# Mutational analysis of a nanobody designed against a DUF2508 domain-containing protein

The binder covered a largely helical surface of a DUF2508 domain-containing protein from unclassified Eubacteriales. Two helical stretches and the loop between them presented aromatic and aliphatic side chains interspersed with polar and charged ones.

Target sequence, possibly one domain of the protein: MLIGKKIVPSSKENIMIMESVNKARKELDMAYKNFDNVSDTDLVDCYIYEVQSIQKKYEYLLKQAKKLNFI

Starting nanobody (VHH) sequence: QVQLQESGGGLVQPGGSLRLSCAASGRIFSILAGSWFRQAPGKEREFVATAIGSRDKTFYADSVQGRFTVSRDNAKNTVYLQMNSLKPEDTAVYYCAIILRDSDGVILPYWGQGTQVTVSS

Computed backbone of the complex, before any changes:
């Protein structure tokens, strides 16, 4: 049997999660901008995978924010 | 929220043509890029073609240059791959990847489920 503590997110934790979500959105914007400026066909795959990687991080952070009812 | 539907695959003889479509639906503000990849049995997925940006830049893998044409219809939120002069080595499952701005302004990539293209006599 687990004797647990109820953990309520602090105001600082809430701010940090929202800042991380916003940072990931900015990273998505920058990754697309880099892709939009591509001039070397050999780098197309690289940019697409970069956008996908950041998207996975964004989705994870968004789930964390939703668990805390902030978004 | 956003769904992709690929279509246009099938069986075709060498030298034939097919046109693949990848239609996006849902909460979409704009399509930013459309890309095609393919994967043959036992091989790794490989890049085929992409159309990107407001300048409509296009890039192609060497193996399809001059035979395939990627294009976008932004009014229909659809990306196309016109495949001409098909060869048996083009046989694969073809996947579209669309980078779009959703209605909340977030830039996100989406992948289609794949459509089979078989080139065989």
């Amino acid at each position: 049997m687990l004797i647990g503590k109820k953990i309520v997110p602090s105001s600082k934790e809430n701010i940090m999660i929202m800042e991380s979500v916003n940072k990931a959105r900015k990273e998505l914007d920058m990754a697309y901008k880099n892709f939009d400026n591509v001039s070397d066909t050999d780098l197309v795959d690289c940019y697409i995978y970069e956008v996908q990687s950041i998207q996975k991080k964004y989705e994870y952070l968004l789930k964390q924010a939703k668990k805390l009812n902030f978004i | 929220q956003v769904q992709l539907q690929e279509s246009g695959g099938g069986l075709v003889q060498p030298g034939g043509s097919l046109r693949l479509s990848c239609a996006a639906s849902g909460r979409i503000f704009s399509i930013l890029a459309g890309s095609w990849f393919r994967q043959a049995p036992g091989k790794e997925r490989e890049f085929v073609a992409t159309a990107i940006g407001s300048r409509d830049k296009t890039f192609y893998a060497d193996s399809v240059q001059g035979r395939f044409t990627v294009s976008r219809d932004n009014a229909k939120n659809t990306v196309y791959l016109q495949m001409n002069s098909l060869k048996p080595e083009d046989t694969a499952v073809y996947y579209c990847a669309i980078i779009l701005r959703d209605s909340d302004g977030v830039i996100l990539p989406y992948w289609g489920q794949g459509t089979q293209v078989t080139v065989s006599s």

Residues are numbered sequentially along each chain, without an antibody scheme. In the starting model, CDR1 met target Tyr32, CDR2 lay over the region from Tyr32 to Val44, and CDR3 spanned both helices, reaching Arg25 and Tyr58. Framework residues covered target Val44, Asp45, Ile48 and Gln52.

All structures and binding changes described here were computational predictions, not measurements. Each candidate was made from, and compared with, the best design up to that point, termed the working design.

## 1. Leu32Tyr and Arg101Met

Leu32Tyr in CDR1 with Arg101Met in CDR3 greatly reduced predicted binding. Binder Leu32 had rested against target Tyr32 and formed a backbone hydrogen bond with it, while Arg101 had only grazed target Asp29. The candidate could not be placed reliably on the target and was discarded, with neither mutation separately implicated.

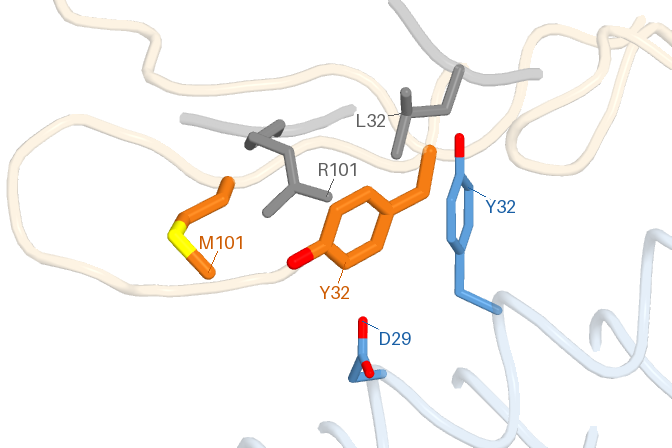
Leu32Tyr and Arg101Met are shown near target Asp29 and Tyr32, with old side chains in gray, new ones in orange and target residues in blue. Here and below, any dashes link polar atoms that lie close in one sampled model; the text goes by what most predictions agree on, which may be fewer bonds.

## 2. Leu32Asn

The CDR1 mutation Leu32Asn improved predicted binding and was carried forward. Asparagine kept both the backbone hydrogen bond and the packing with target Tyr32, and binder Ile107 gained contact with target Leu28. Because a backbone bond requires no particular side chain, this position may have had little use for leucine's hydrophobic bulk.

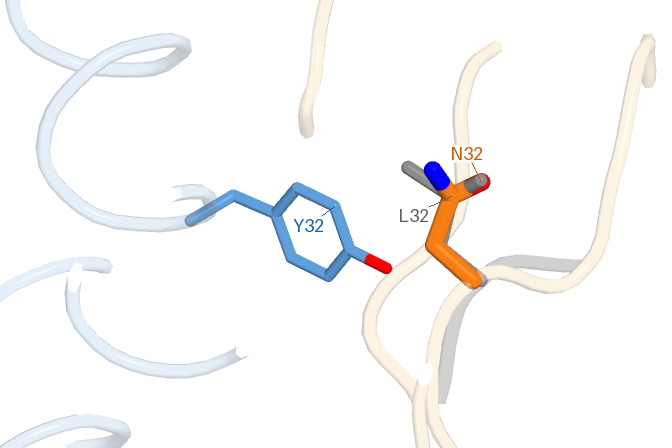
Leu32Asn is shown beside target Tyr32.

## 3. Lys57Arg and Val106Ile

Lys57Arg in CDR2 and Val106Ile in CDR3 were together predicted to be helpful, and both entered the working design. Lys57 had formed a salt bridge with target Asp36 and a hydrogen bond to its backbone. Arginine gave up the salt bridge but bonded to the backbones of both Asp36 and Val38, as its broad guanidinium group allows.

The larger Ile106 retained target Tyr58 and also reached Arg25. Elsewhere, binder Asp104 lost a backbone hydrogen bond to target Arg25, and Ile107 lost contact with target Asp29. Either mutation could have supplied the benefit.

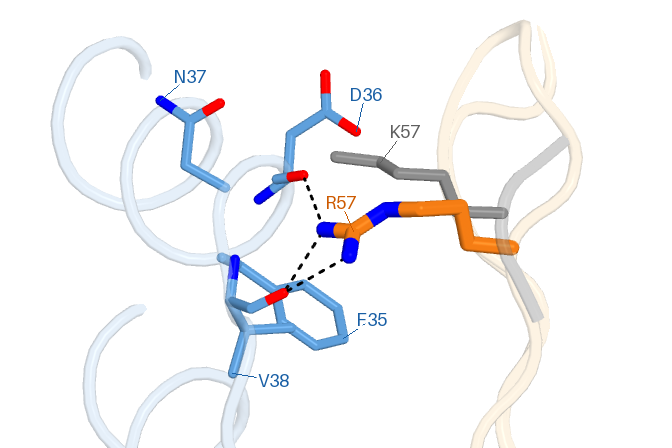
Lys57Arg is shown with target Phe35, Asp36, Asn37 and Val38.

## 4. Phe59His

With Phe59His in CDR2, the modelled interface deteriorated sharply, and the mutation was dropped. Phenylalanine had lain against target Val38, Thr41 and Val44, where the loop meets the second helix. No dependable binding mode emerged for histidine, whose smaller, more polar ring probably suited this largely nonpolar patch poorly.

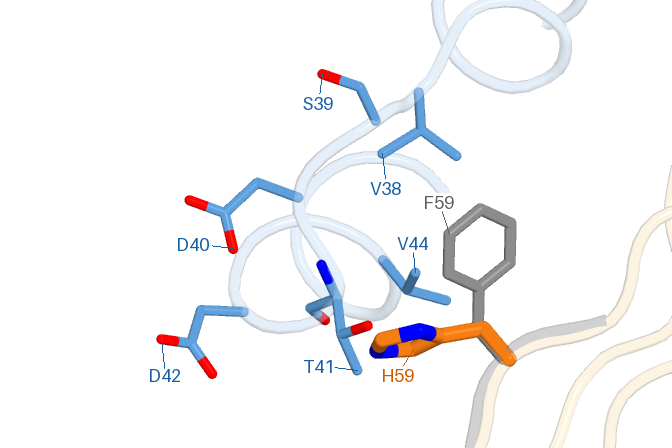
Phe59His is superimposed on the earlier design's pose, near target Val38, Thr41 and Val44.

## 5. Ile107Lys

Ile107Lys in CDR3 was predicted to be highly damaging. Isoleucine had covered target Leu28 and Tyr32, a helical turn apart, whereas the lysine variant had no credible placement. Burying a charge against these hydrophobic side chains would plausibly be costly. Ile107 was retained.

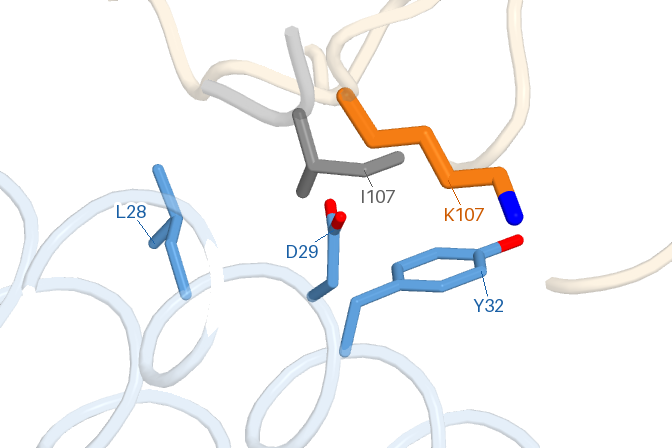
Ile107Lys is shown with target Leu28, Asp29 and Tyr32.

## 6. Arg101Asn

Arg101Asn in CDR3 reduced predicted binding severely and was rejected. In the working design, Arg101 now formed a salt bridge with target Asp29. The short, neutral asparagine made no persistent target contact, and binder Ile107 lost its packing with target Leu28. The salt bridge may therefore also have positioned the neighbouring part of CDR3.

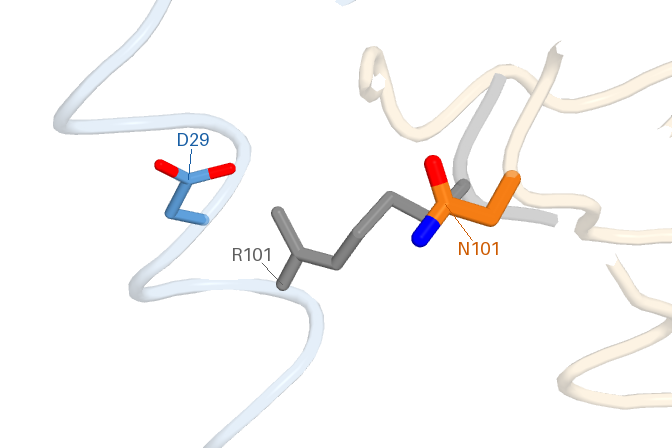
Arg101Asn is shown with target Asp29.

## 7. Phe59Ile

The CDR2 mutation Phe59Ile was predicted to be harmful, so phenylalanine stayed. Isoleucine still touched target Thr41 and Val44 but no longer reached Val38. Hydrophobic character alone appeared insufficient, and the breadth of the phenyl ring was probably needed to span both loop and helix.

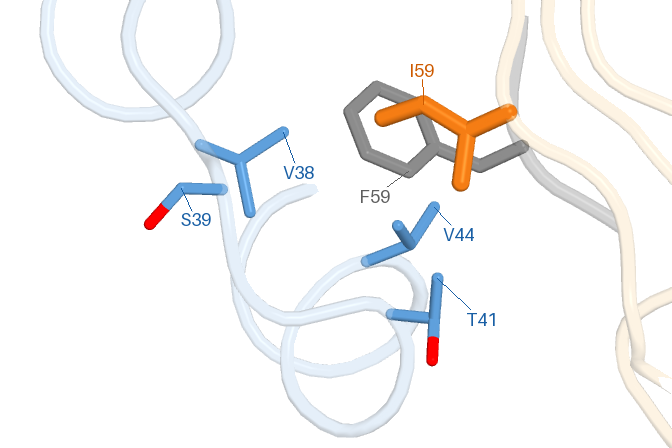
Phe59Ile is shown against target Val38, Ser39, Thr41 and Val44.

## 8. Ile52Val and Arg57Glu

When Ile52Val and Arg57Glu were combined in CDR2, the modelled interface deteriorated greatly. Ile52 had contacted target Phe35 and Asp36, and Arg57 had bonded to the target backbone at Asp36 and Val38. Valine offers less packing surface, while glutamate cannot donate such bonds and might be repelled by Asp36. No reliable complex was obtained to distinguish these possibilities, and neither mutation was kept.

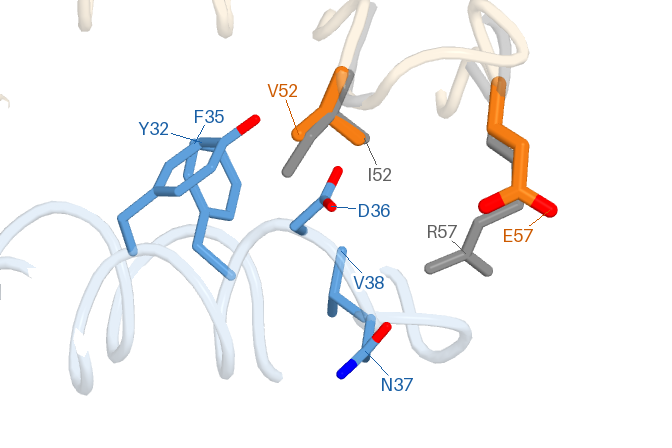
Ile52Val and Arg57Glu are shown near target Phe35, Asp36 and Val38.

## 9. Ile99Trp

Ile99Trp in CDR3 was predicted to be very harmful and was not adopted. Tryptophan preserved isoleucine's contacts with target Tyr32, Phe35 and Val51 and added Ile48. Binder Arg45 gained a salt bridge to target Asp45 and packing with Tyr49, and binder Asp104 paired with target Arg25.

However, the salt bridge from Arg101 to target Asp29 disappeared, as did the contacts of binder Phe37 and Thr50 with target Asp45 and Val44, respectively. The bulky indole probably shifted the interface into a poorer overall fit.

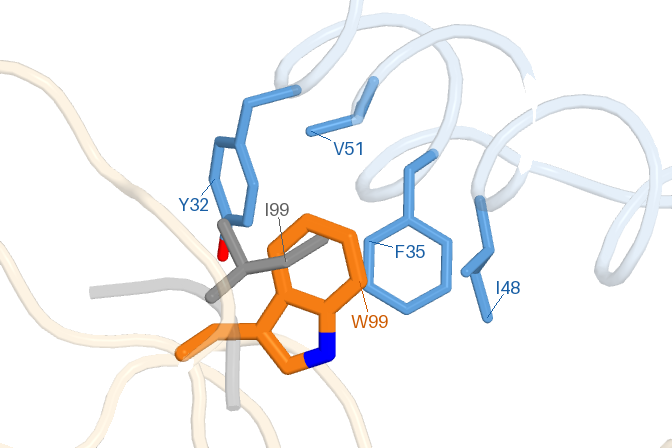
Ile99Trp is shown among target Tyr32, Phe35, Ile48 and Val51.

## 10. Ser35Arg and Pro109Asp

Ser35Arg in CDR1 with Pro109Asp in CDR3 strongly reduced predicted binding. Binder Ser35 had lightly brushed target Phe35 and Ile48, while Pro109 had contacted target Val51 and Gln55, with a backbone hydrogen bond to the latter. Both mutations introduced charge near hydrophobic residues, and either might explain the lack of a well-defined complex. The pair was discarded.

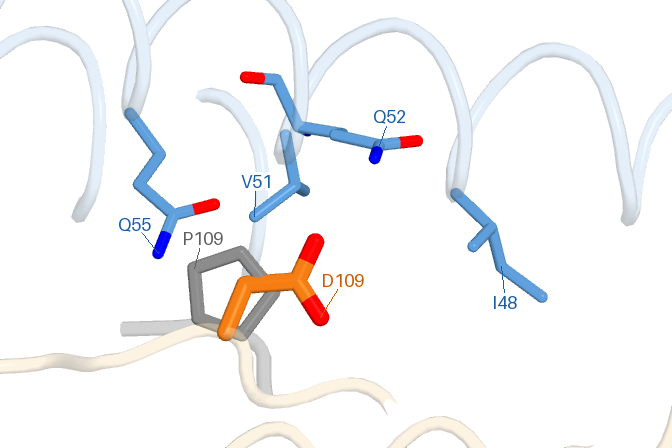
Pro109Asp is overlaid on the earlier design's pose, with target Ile48, Val51, Gln52 and Gln55.

## 11. Arg101Lys

Arg101Lys in CDR3 was predicted to be severely damaging. Although lysine kept the positive charge, it did not maintain the salt bridge to target Asp29, and binder Ile107 again parted from target Leu28. This suggested a need for arginine's reach and hydrogen-bonding geometry as well as its charge. Arg101 remained.

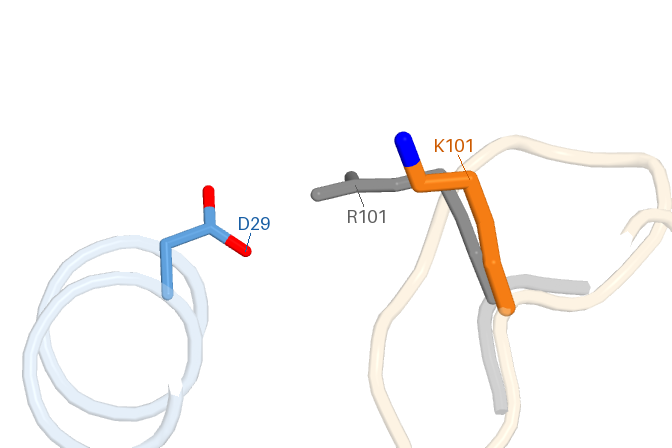
Arg101Lys is shown with target Asp29.

## 12. Pro109Leu

With Pro109Leu in CDR3, the modelled interface improved, and this candidate became the working design. Leucine packed against target Gln52 in place of Val51 and Gln55, while the backbone hydrogen bond to Gln55 persisted. The adjacent binder Leu108 gained contact with Gln55. Removing the constraint of the proline ring may have let this segment settle better along the helix.

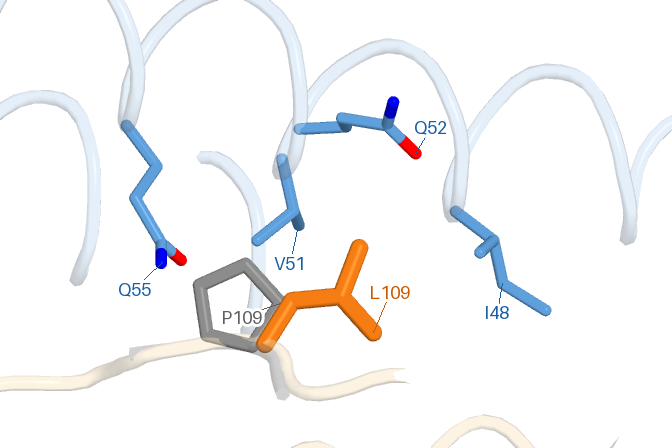
Pro109Leu is shown with target Ile48, Val51, Gln52 and Gln55.

## 13. Asn32Tyr and Ile106Pro

Asn32Tyr in CDR1 and Ile106Pro in CDR3 together reduced predicted binding, and neither was retained. The new tyrosine interacted with target Tyr32 as asparagine had, and proline added target Leu28 to the existing contacts with Arg25 and Tyr58. The contacts thus did not explain the decline.

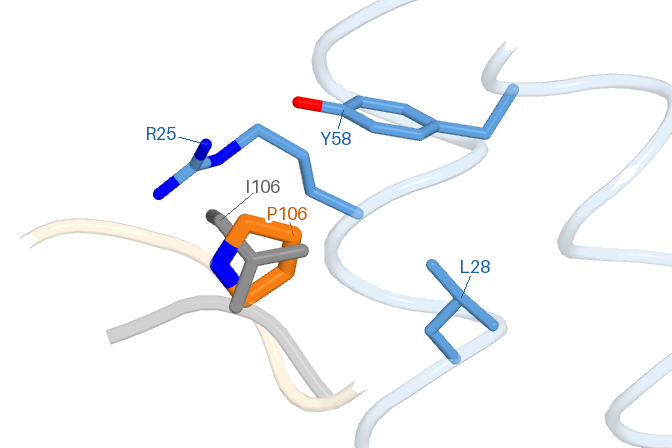
Ile106Pro is shown near target Arg25, Leu28 and Tyr58.

## 14. Arg101Pro

The CDR3 mutation Arg101Pro was predicted to be harmful and was set aside. The salt bridge to target Asp29 was lost, with no lasting contact in its place. Binder Ile99, Ile106 and Ile107 also separated from target Val51, Tyr58 and Leu28, respectively, again consistent with arginine helping to hold CDR3 against the target.

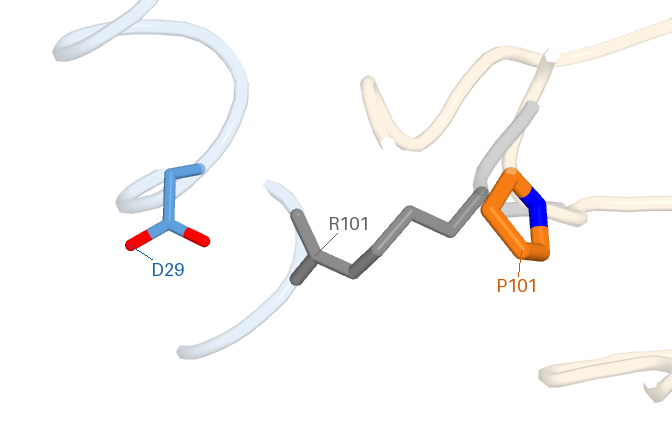
Arg101Pro is shown with target Asp29.

## 15. Arg57Tyr and Leu108Tyr

After Arg57Tyr in CDR2 and Leu108Tyr in CDR3, the modelled interface deteriorated substantially. Tyr57 lacked arginine's hydrogen bonds to the target backbone at Asp36 and Val38 and merely skimmed Val38. Tyr108 contacted target Gln55 and Tyr58 as leucine had. The missing bonds offered a plausible explanation, although neither mutation was tested alone. Both were rejected.

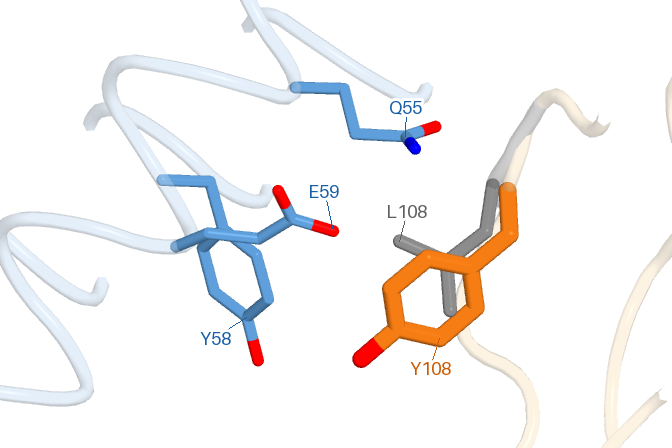
Leu108Tyr is shown beside target Gln55, Tyr58 and Glu59.

## 16. Asn32Ile and Ile99Asp

Asn32Ile in CDR1 with Ile99Asp in CDR3 was predicted to be highly damaging and was not carried forward. Binder Asn32 had engaged target Tyr32, and Ile99 had sat among target Tyr32, Phe35 and Val51. The candidate's position on the target was uncertain. A carboxylate in this hydrophobic cluster was probably unfavourable, but a contribution from Asn32Ile could not be excluded.

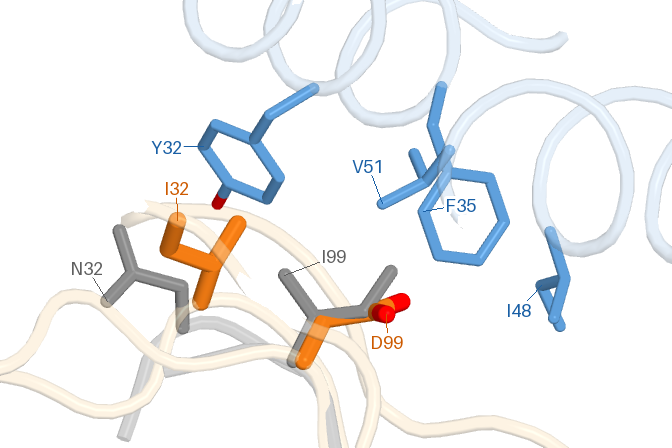
Ile99Asp and Asn32Ile are superimposed on the earlier design's pose, with target Tyr32, Phe35, Ile48 and Val51.

## 17. Asn32Gly

Asn32Gly in CDR1 left predicted binding essentially unchanged, and the working design kept asparagine. Glycine lost the packing against target Tyr32 but preserved the backbone hydrogen bond, while binder Arg55 gained a hydrogen bond to target Asn37. Position 32 seemed to contribute mainly through its backbone, although the new bond may have offset a small loss.

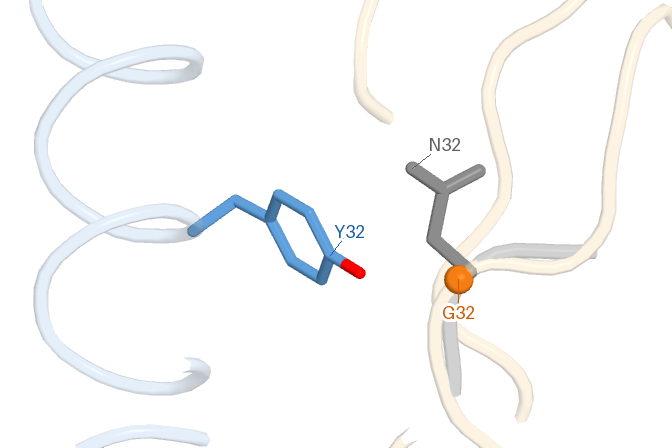
Asn32Gly is shown beside target Tyr32.

## 18. Ile99Leu and Ile106Lys

The CDR3 mutations Ile99Leu and Ile106Lys jointly reduced predicted binding and were dropped. Leu99 kept target Tyr32 and Phe35 but lost Val51. Lys106 still lay against target Arg25 and Tyr58, bringing a positive charge near that arginine. Binder Asn32 also exchanged its backbone hydrogen bond with target Tyr32 for another hydrogen bond to the same residue. Poorer packing or charge repulsion could each have contributed.

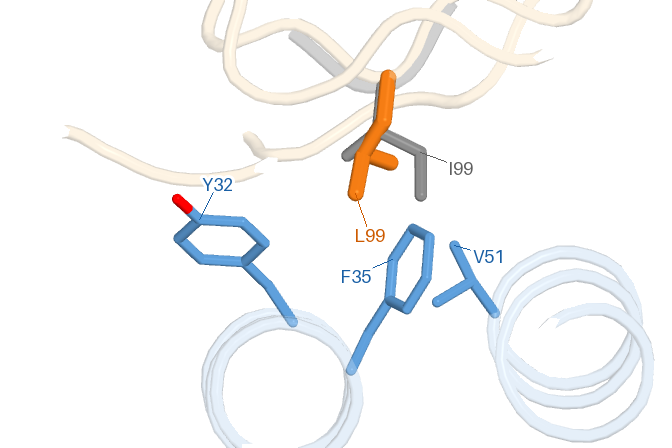
Ile99Leu is shown among target Tyr32, Phe35 and Val51.

## 19. Leu109Gln

Leu109Gln in CDR3 was predicted to be tolerated, with no clear gain, so leucine stayed. Glutamine kept the backbone hydrogen bond to target Gln55, packed against Val51 instead of Gln52, and bonded to the backbone of Ile48. Binder Trp111 gained contact with target Ile48 but lost its hydrogen bond to Gln52. These exchanges apparently balanced, suggesting that either a polar or a nonpolar flexible side chain could serve here.

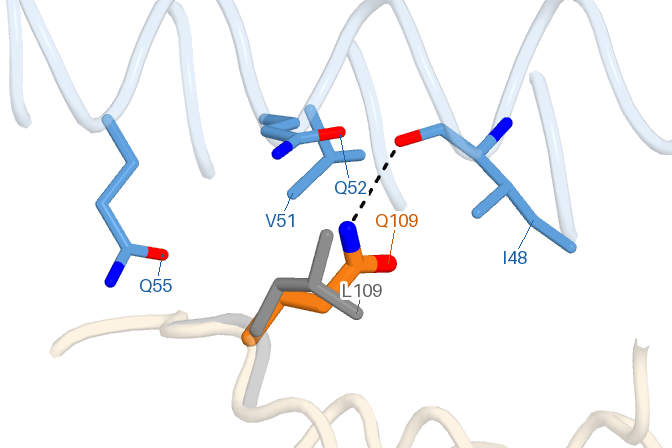
Leu109Gln is shown with target Ile48, Val51, Gln52 and Gln55.

## Final design and interface preferences

Candidate 12 was the best design overall, carrying Leu32Asn, Lys57Arg, Val106Ile and Pro109Leu. Its predicted binding was greatly improved over that of the starting nanobody, and its interface was modelled with confidence.

Final sequence: QVQLQESGGGLVQPGGSLRLSCAASGRIFSINAGSWFRQAPGKEREFVATAIGSRDRTFYADSVQGRFTVSRDNAKNTVYLQMNSLKPEDTAVYYCAIILRDSDGIILLYWGQGTQVTVSS

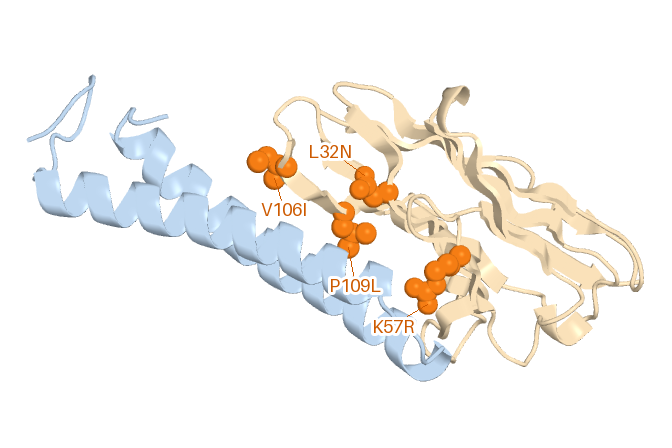
The final complex is shown with the target in pale blue, the binder in pale orange and the side chains that differ from the start as orange spheres.

The predictions favoured closely fitted hydrophobic side chains over the target's nonpolar patches: binder Ile99 against Tyr32, Phe35 and Val51, binder Ile107 against Leu28 and Tyr32, and binder Phe59 across Val38, Thr41 and Val44. Binder Ile52, Ile106 and Leu108 extended this packing but were never mutated alone. Framework Phe37, Phe47 and Trp111 covered the second helix and were not varied.

The favoured polar contacts came from two binder arginines. Arg101 paired with target Asp29, and even lysine could not replace it. Arg57 bonded to the target backbone at Asp36 and Val38, although its support came only from paired mutations. Binder positions with backbone hydrogen bonds were more permissive, with asparagine or glycine serving at 32 and leucine or glutamine at 109.

In the binder, the predictions disfavoured replacing Arg101, substituting a smaller or more polar residue for Phe59, enlarging Ile99 to tryptophan, and placing charge on the hydrophobic patches, most clearly at position 107. Additional contacts did not by themselves improve predicted binding; the preferred designs preserved both the hydrophobic fit and the arginine contacts.